User: The target is a DUF1566 domain-containing protein from Vibrio parahaemolyticus, possibly just one domain of it. Where does this 71-residue minibinder sit on it?

Target: MGGATDLTDVVDWSGQDTAIAAVGSGGLVIGSSLGSTTTQASTTNSIGGTITSEPSTIDVKTLVSITVSPSDVSIGIGESQQLTVTGYFSYSTEGDISEVVTWNVTDPNIAVISEGAGGSLVSGGTAAYGATTAVAMSQGITSNTVNISAINTLAGPAIDVLDVTNGDGTGKLYVNSPSVAYLDSIGGSDSSGVFAETTPVGDFYVYTWEQANTLCDTYNAQRLAGRTNWRLPEASELQELQGTYSNLFNARGWPVNLLYWSNSLVGSGPNHYLVSLLLELTSGNNFDAYYTSCTSEP

Starting binder: MKYEQIGSARVEVEYDDDEPGSIPVEGDIYELVDDNGEPVYQLLVKYKRKDGTKVIKAFWLDEEELEELLS

Backbone model:
């Protein structure tokens, strides 16, 4: 038998039920409706006869249901969770459709879910913590409900290490003012009492300016995040932090109902500027003890 | 300096530990000025819990709340 010649571009494609699928020039198949059809190639020989290939079967599959797993998600500060979105099709087939679904999140202030390439990744929203729900949607089909909890643990024995330059812990770092539970878990530092915070609910230590510097030295001794150069930020650094993130409780779960110490003198001193991480506010008045965010540059 | 106490008020502070009841305290009301020159108000209270822990608590006030507390 001689060699075969590729006739894909020079034959007529026919035989299909175009209500189910259509075959265009070059053999491209476009599905239209659920079902099974056939297609075949033909050409005309030199005496007007038709040469027709064996039929090929085209099966058009329709999405029947969507399942999302896991259906209960807890995400903490800076965390994300990849969901697996499985489409079940006619003829008992299935496939991963994570990158083609759209999402409806009941409260997008609490959580967001990515779409498109890298889709179906759950992360915290920018304005709230708590519980919400979501469903995936494709082709008029709605998935099971996903229950999402965005969790703030910073009133417990945890601390947030925020990298404002690189996002991976290698850049310029800030930490929230520590809870009683966290600071006690690392051996404590001198403080001037407890603030009964409501955002998040819990107890956080407060500091004189001198105690705030001592806290940063405690972090140096502990090698927090592998760093030994923790210090009080300048007021301009805290203002930039607030300008970037707005309300730091909403953005990162930080305690914000008290001002934060800076290293910046008011005039020739002895007062230092205080900066809000709740709203755009800077004060030169030192009446009490306040919160502390230490910073570390690489 | 333009950060000053502008008044005080007696308020009832609920205990934070699921214990029923409240404690009457006198809180100090402060006016602060944000970076845009607009006033912001805070009520600051200090008290002790039943276990002896010294506590500070703050409440941000809008103008209606401020007027009610100072009236």
């Amino acid at each position: 038998m001689g060699g075969a010649t590729d006739l894909t571009d020079v034959v007529d494609w026919s035989g299909q039920d175009t209500a189910i699928a259509a075959v265009g020039s070059g053999g491209l198949v476009i599905g239209s409706s659920l079902g099974s059809t056939t297609t075949q190639a033909s050409t005309t020989n030199s005496i007007g006869g038709t040469i027709t290939s064996e039929p090929s079967t085209i099966d058009v599959k329709t999405l029947v249901s969507i399942t999302v797993s896991p259906s209960d998600v807890s995400i903490g500060i800076g965390e994300s969770q990849q969901l697996t979105v499985t489409g079940y099709f006619s003829y008992s087939t299935e496939g991963d459709i994570s990158e083609v679904v759209t999402w409806n999140v009941t409260d997008p202030n609490i959580a967001v879910i990515s779409e498109g390439a890298g889709g179906s990744l759950v992360s915290g929203g920018t304005a709230a913590y708590g519980a919400t729900t979501a469903v995936a949607m494709s082709q008029g089909i709605t998935s099971n409900t996903v229950n999402i909890s965005a969790i703030n643990t910073l009133a417990g024995p945890a601390i947030d290490v925020l990298d404002v330059t690189n996002g991976d812990g290698t850049g310029k770092l800030y930490v929230n003012s520590p809870s009683v539970a966290y600071l006690d878990s690392i051996g404590g530092s001198d403080s001037s009492g407890v603030f009964a915070e409501t955002t998040p609910v819990g107890d956080f230590y407060v500091y004189t300016w001198e105690q705030a510097n001592t806290l940063c030295d405690t972090y140096n001794a502990q090698r927090l995040a592998g760093r030994t150069n923790w210090r009080l930020p300048e007021a301009s650094e805290l203002q930039e932090l607030q300008g970037t993130y707005s309300n730091l409780f909403n953005a990162r779960g930080w305690p914000v109902n008290l001002l934060y110490w800076s290293n910046s003198l008011v005039g020739s001193g002895p007062n230092h500027y205080l900066v809000s991480l709740l709203l755009e506010l800077t004060s030169g008045n030192n009446f009490d003890a306040y919160y502390t965010s230490c910073t570390s540059e690489p | 300096m333009k950060y000053e106490q502008i008044g005080s008020a007696r308020v009832e502070v609920e205990y934070d530990d699921d214990e029923p009841g409240s404690i009457p305290v006198e809180g100090d009301i402060y006016e602060l000025v944000d970076d845009n020159g607009e006033p912001v108000y805070q009520l600051l209270v200090k008290y002790k819990r039943k276990d002896g822990t010294k506590v500070i608590k703050a409440f941000w006030l809008d103008e209606e709340e401020l007027e009610e507390l100072l009236s």

Reply: It lies against the target's strand at V194 to A196 and a neighboring surface that includes N257, L278, L281 and F287. Every residue discussed with a number above 71 is the target's. All structures and binding effects here are computed, not measured.

User: What does K57W do in the first round?

Reply: Predicted binding is much weaker. K57, on the binder's fourth strand, rests against the target's A196, but with tryptophan there is no reliable placement of the binder. The bulky ring may not fit beside that strand.

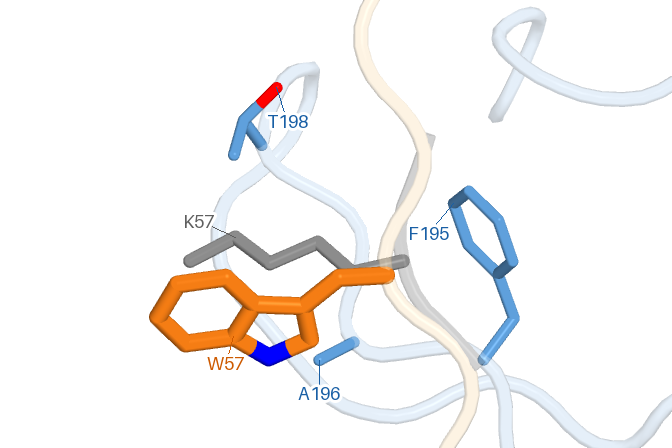
K57W near the target's F195, A196 and T198, with the old side chain gray, the new one orange and target residues blue. These views use one predicted model apiece and draw its polar contacts as dashes; the description keeps to bonds found in a majority of the models.

User: And D35L?

Reply: The predicted effect is negative. D35, in a binder loop, only grazes the target's E280, while leucine lies against it and forms a backbone hydrogen bond. Those added contacts don't explain the loss.

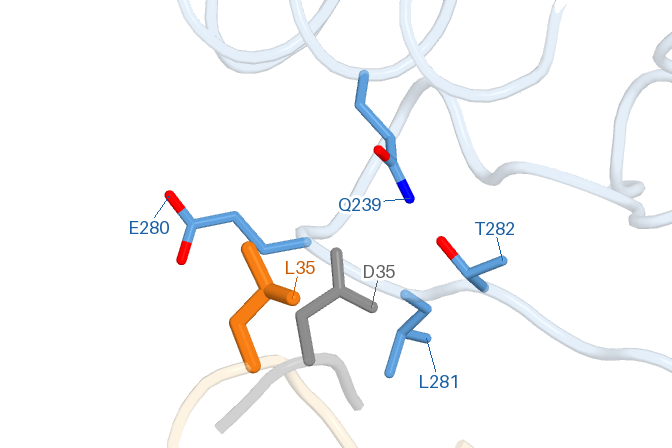
D35L with the target's Q239, E280, L281 and T282.

User: What about V55Q?

Reply: Predicted affinity decreases sharply. V55, on the fourth strand, has only slight contact with the target's V194 and A196, yet the glutamine variant has no dependable bound arrangement. Valine favors strand geometry, so it may support the segment that pairs with the target.

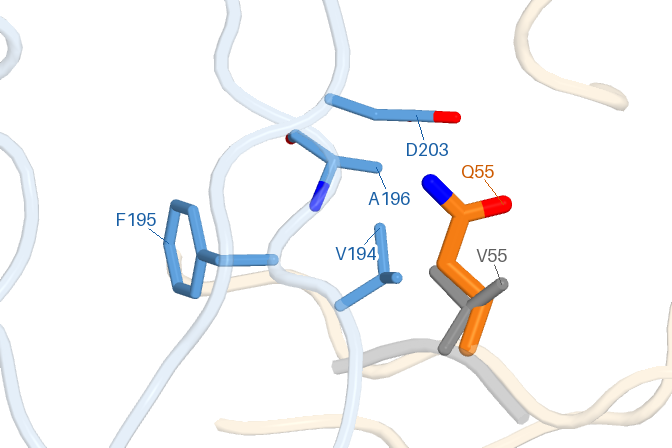
V55Q, laid onto the parent's pose, with the target's V194, F195, A196 and D203.

User: How does I56M fare?

Reply: It is expected to help greatly, and the variant becomes the parent. I56 makes backbone hydrogen bonds with the target's V194 and A196, and its side chain meets F195. Methionine keeps all that and also reaches L258 and D288, probably because a longer, flexible, unbranched chain fits the space better. Elsewhere, the binder's M1 gains contact with L281, and D35 hydrogen-bonds to the backbone of E280.

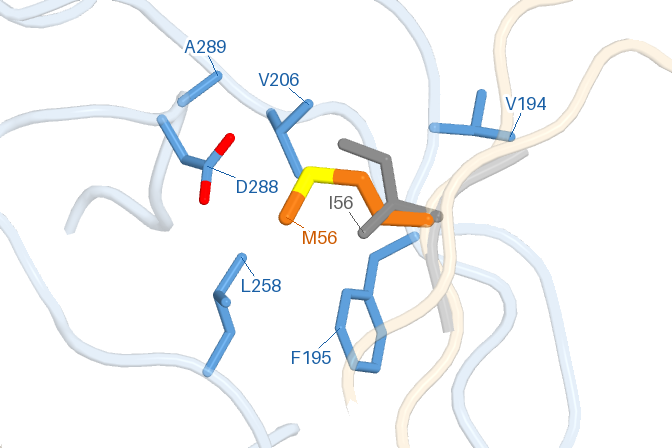
I56M among the target's V194, F195, V206, L258, D288 and A289.

User: What happens with I23V?

Reply: Predicted affinity is essentially unchanged, so I23 stays. Neither side chain at this second-strand position makes lasting contact with the target.

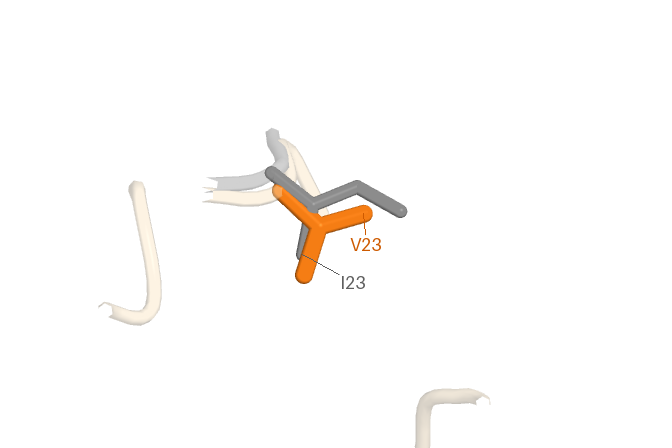
I23V, with no target residue close enough to be drawn.

User: And L32N?

Reply: Predicted binding is weaker. In the parent, L32 on the second strand nestles against the target's L279 and L281. Asparagine keeps L281 and hydrogen-bonds to S283 but gives up L279, and the binder's K54 loses its backbone bond to V194. A polar amide seems a poor replacement beside these leucines.

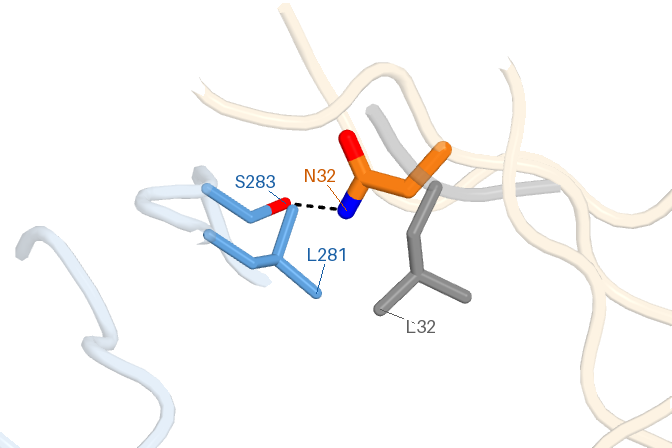
L32N with the target's L281 and S283, the parent laid onto the new pose.

User: What does V40F do?

Reply: Predicted affinity increases, and F40 joins M56 in the parent. Valine, on the third strand, scarcely reaches the target's L279, whereas the larger ring lies against it, plausibly burying more nonpolar surface. The binder's Y3 also gains contacts with L274 and N286, so the benefit may not be wholly local. It comes despite some losses, including the salt bridge from the binder's K46 to D288.

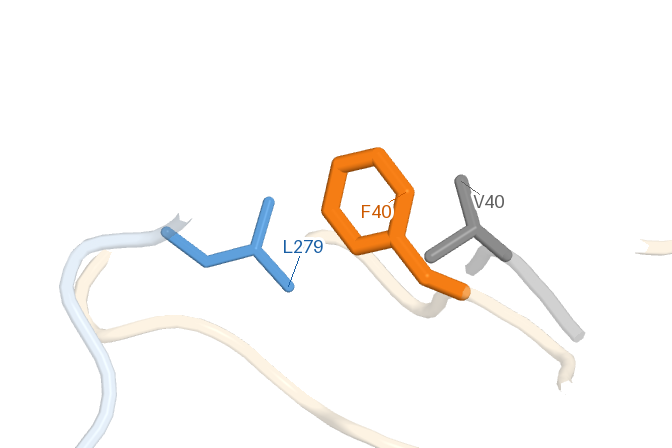
V40F beside the target's L279.

User: What about W60I?

Reply: This substitution is expected to hurt badly. W60, on the fourth strand, hydrogen-bonds to the target's N257 and leans on L278. Isoleucine holds neither, the binder shifts, and Y3 loses L274 and N286. The indole probably serves as an anchor, offering a broad face and a hydrogen-bond donor that isoleucine lacks.

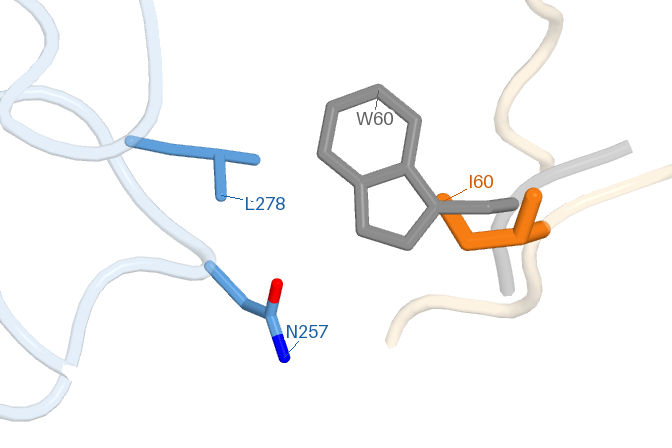
W60I with the target's N257 and L278.

User: How does K46R compare with the parent?

Reply: The predicted effect is neutral, and K46 is kept. At this third-strand position, lysine and arginine both just brush the target's F287, and the charge is the same.

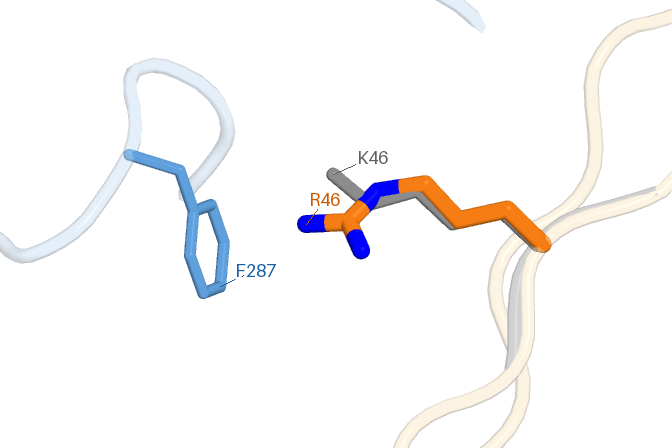
K46R near the target's F287.

User: And T53Y?

Reply: Predicted affinity is lower. Threonine and tyrosine both touch the target's V194 from the fourth strand, so the ring finds no new partner. Farther away, the binder's Y3 and Y30 lose contact with N286, while Y3 picks up other neighbors. The bulk may nudge the whole interface, though the local contacts don't settle the cause.

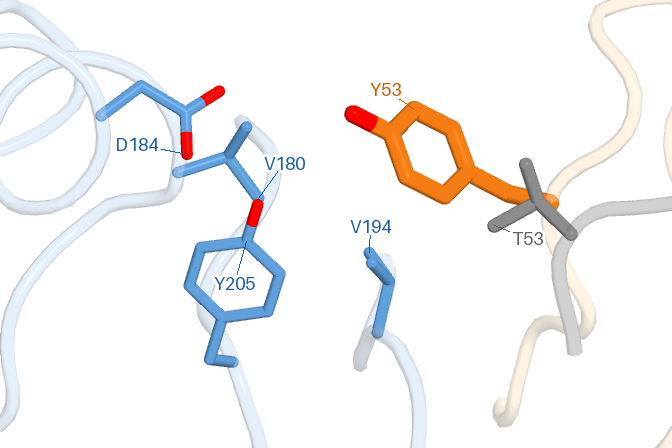
T53Y with the target's V180, D184, V194 and Y205.

User: What comes of L44Q?

Reply: The predicted effect is negative. L44, on the third strand, sits against the target's F287, while glutamine loses that contact and only skims L258. The binder's M56 also loses F287, and L32 loses L279. Leucine likely completes a nonpolar cluster that an amide disrupts.

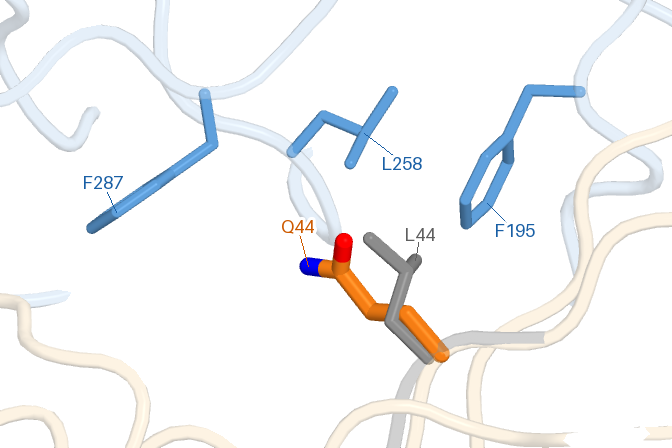
L44Q among the target's F195, L258 and F287.

User: What about D35Y?

Reply: Predicted binding is about the same, so D35 remains. In the current parent, this loop residue touches the target's E280 and shares a backbone hydrogen bond with it. Tyrosine keeps both and removes the pairing of like charges, and the binder's N36 gains a hydrogen bond to E280, but M56 loses L258. These changes may offset each other.

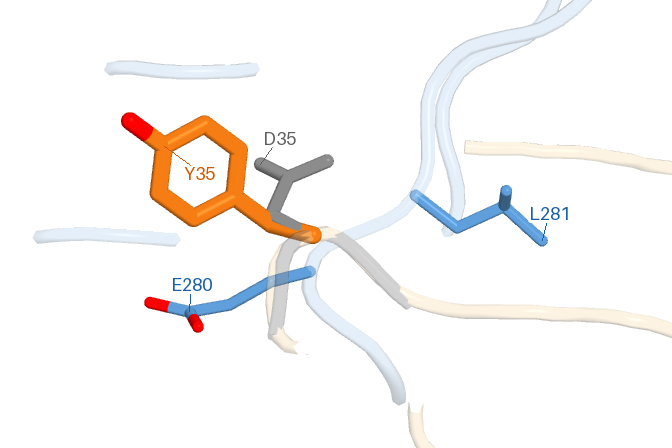
D35Y beside the target's E280 and L281.

User: And Y3F?

Reply: It is expected to make little difference and is not carried forward. Y3, on the first strand, lies among the target's L259, L274, N286 and Y290, with hydrogen bonds involving backbone to S283 and N286. Phenylalanine preserves these and adds F287, while the binder's L32 loses L279. The hydroxyl appears dispensable.

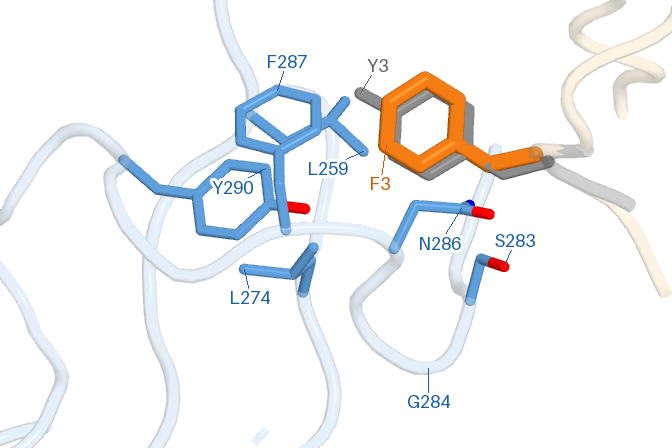
Y3F with the target's L259, L274, S283, G284, N286, F287 and Y290.

User: What does V33I do?

Reply: Predicted affinity holds steady, and V33 stays. Either residue at this second-strand position makes only marginal contact with the target's L281, so the extra carbon finds little to do.

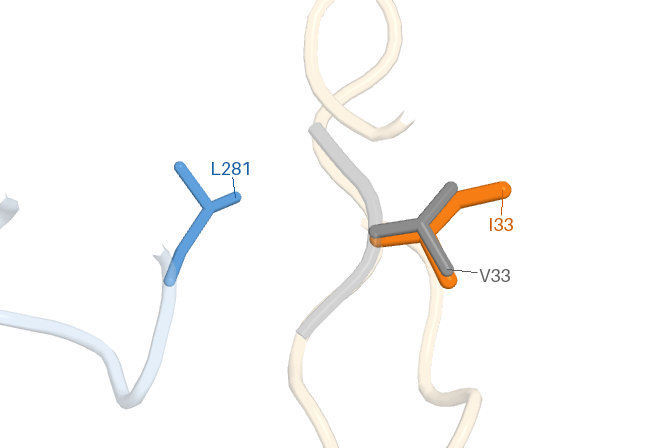
V33I near the target's L281.

User: And K54R?

Reply: The predicted effect is negligible, leaving K54 in place. Both residues make the same backbone hydrogen bond from the fourth strand to the target's V194, an interaction that needs no particular side-chain tip.

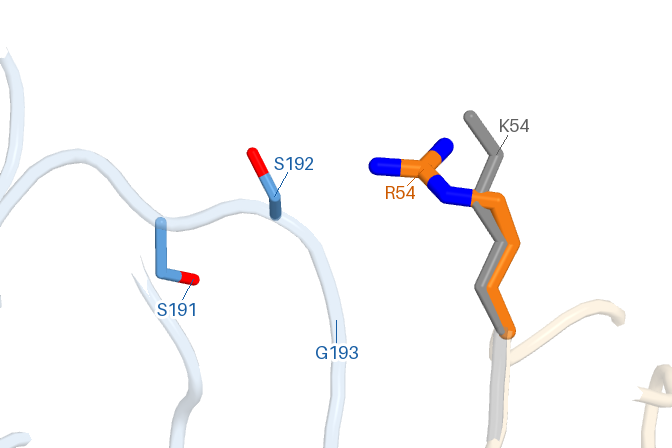
K54R near the target's S191, S192 and G193.

User: Which design is best overall?

Reply: It is the one with V40F+I56M. Its predicted binding is much stronger than the starting binder's, and its interface is modelled with confidence.

Final binder: MKYEQIGSARVEVEYDDDEPGSIPVEGDIYELVDDNGEPFYQLLVKYKRKDGTKVMKAFWLDEEELEELLS

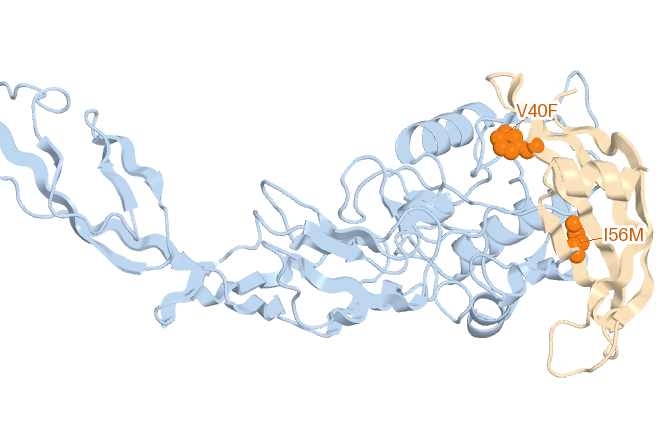
The whole final complex, with the target pale blue, the binder pale orange and the substituted side chains as orange spheres.

User: So what does this target want from a binder?

Reply: The predictions favor a strand that pairs with the target's V194 and A196 through the backbone of binder positions 54 and 56, backed by well-fitted nonpolar side chains. Methionine suits position 56, where in the final design it reaches the target's F195, V206, L258 and F287. The binder also does best with leucine at 44 against F287, leucine at 32 against L279 and L281, phenylalanine at 40 against L279, and tryptophan at 60 for N257 and L278. Either tyrosine or phenylalanine serves at 3. The binder's Q42 hydrogen bond to N257 and R49 salt bridge to D203 are present in both the starting and final designs, but no round tests them.

The predictions argue against polar amides at binder positions 32, 44 and 55, isoleucine at 60, tyrosine at 53, tryptophan at 57 and leucine at 35. Conservative substitutions at 23, 33, 46 and 54, where the side chains have little contact with the target, are expected to gain nothing.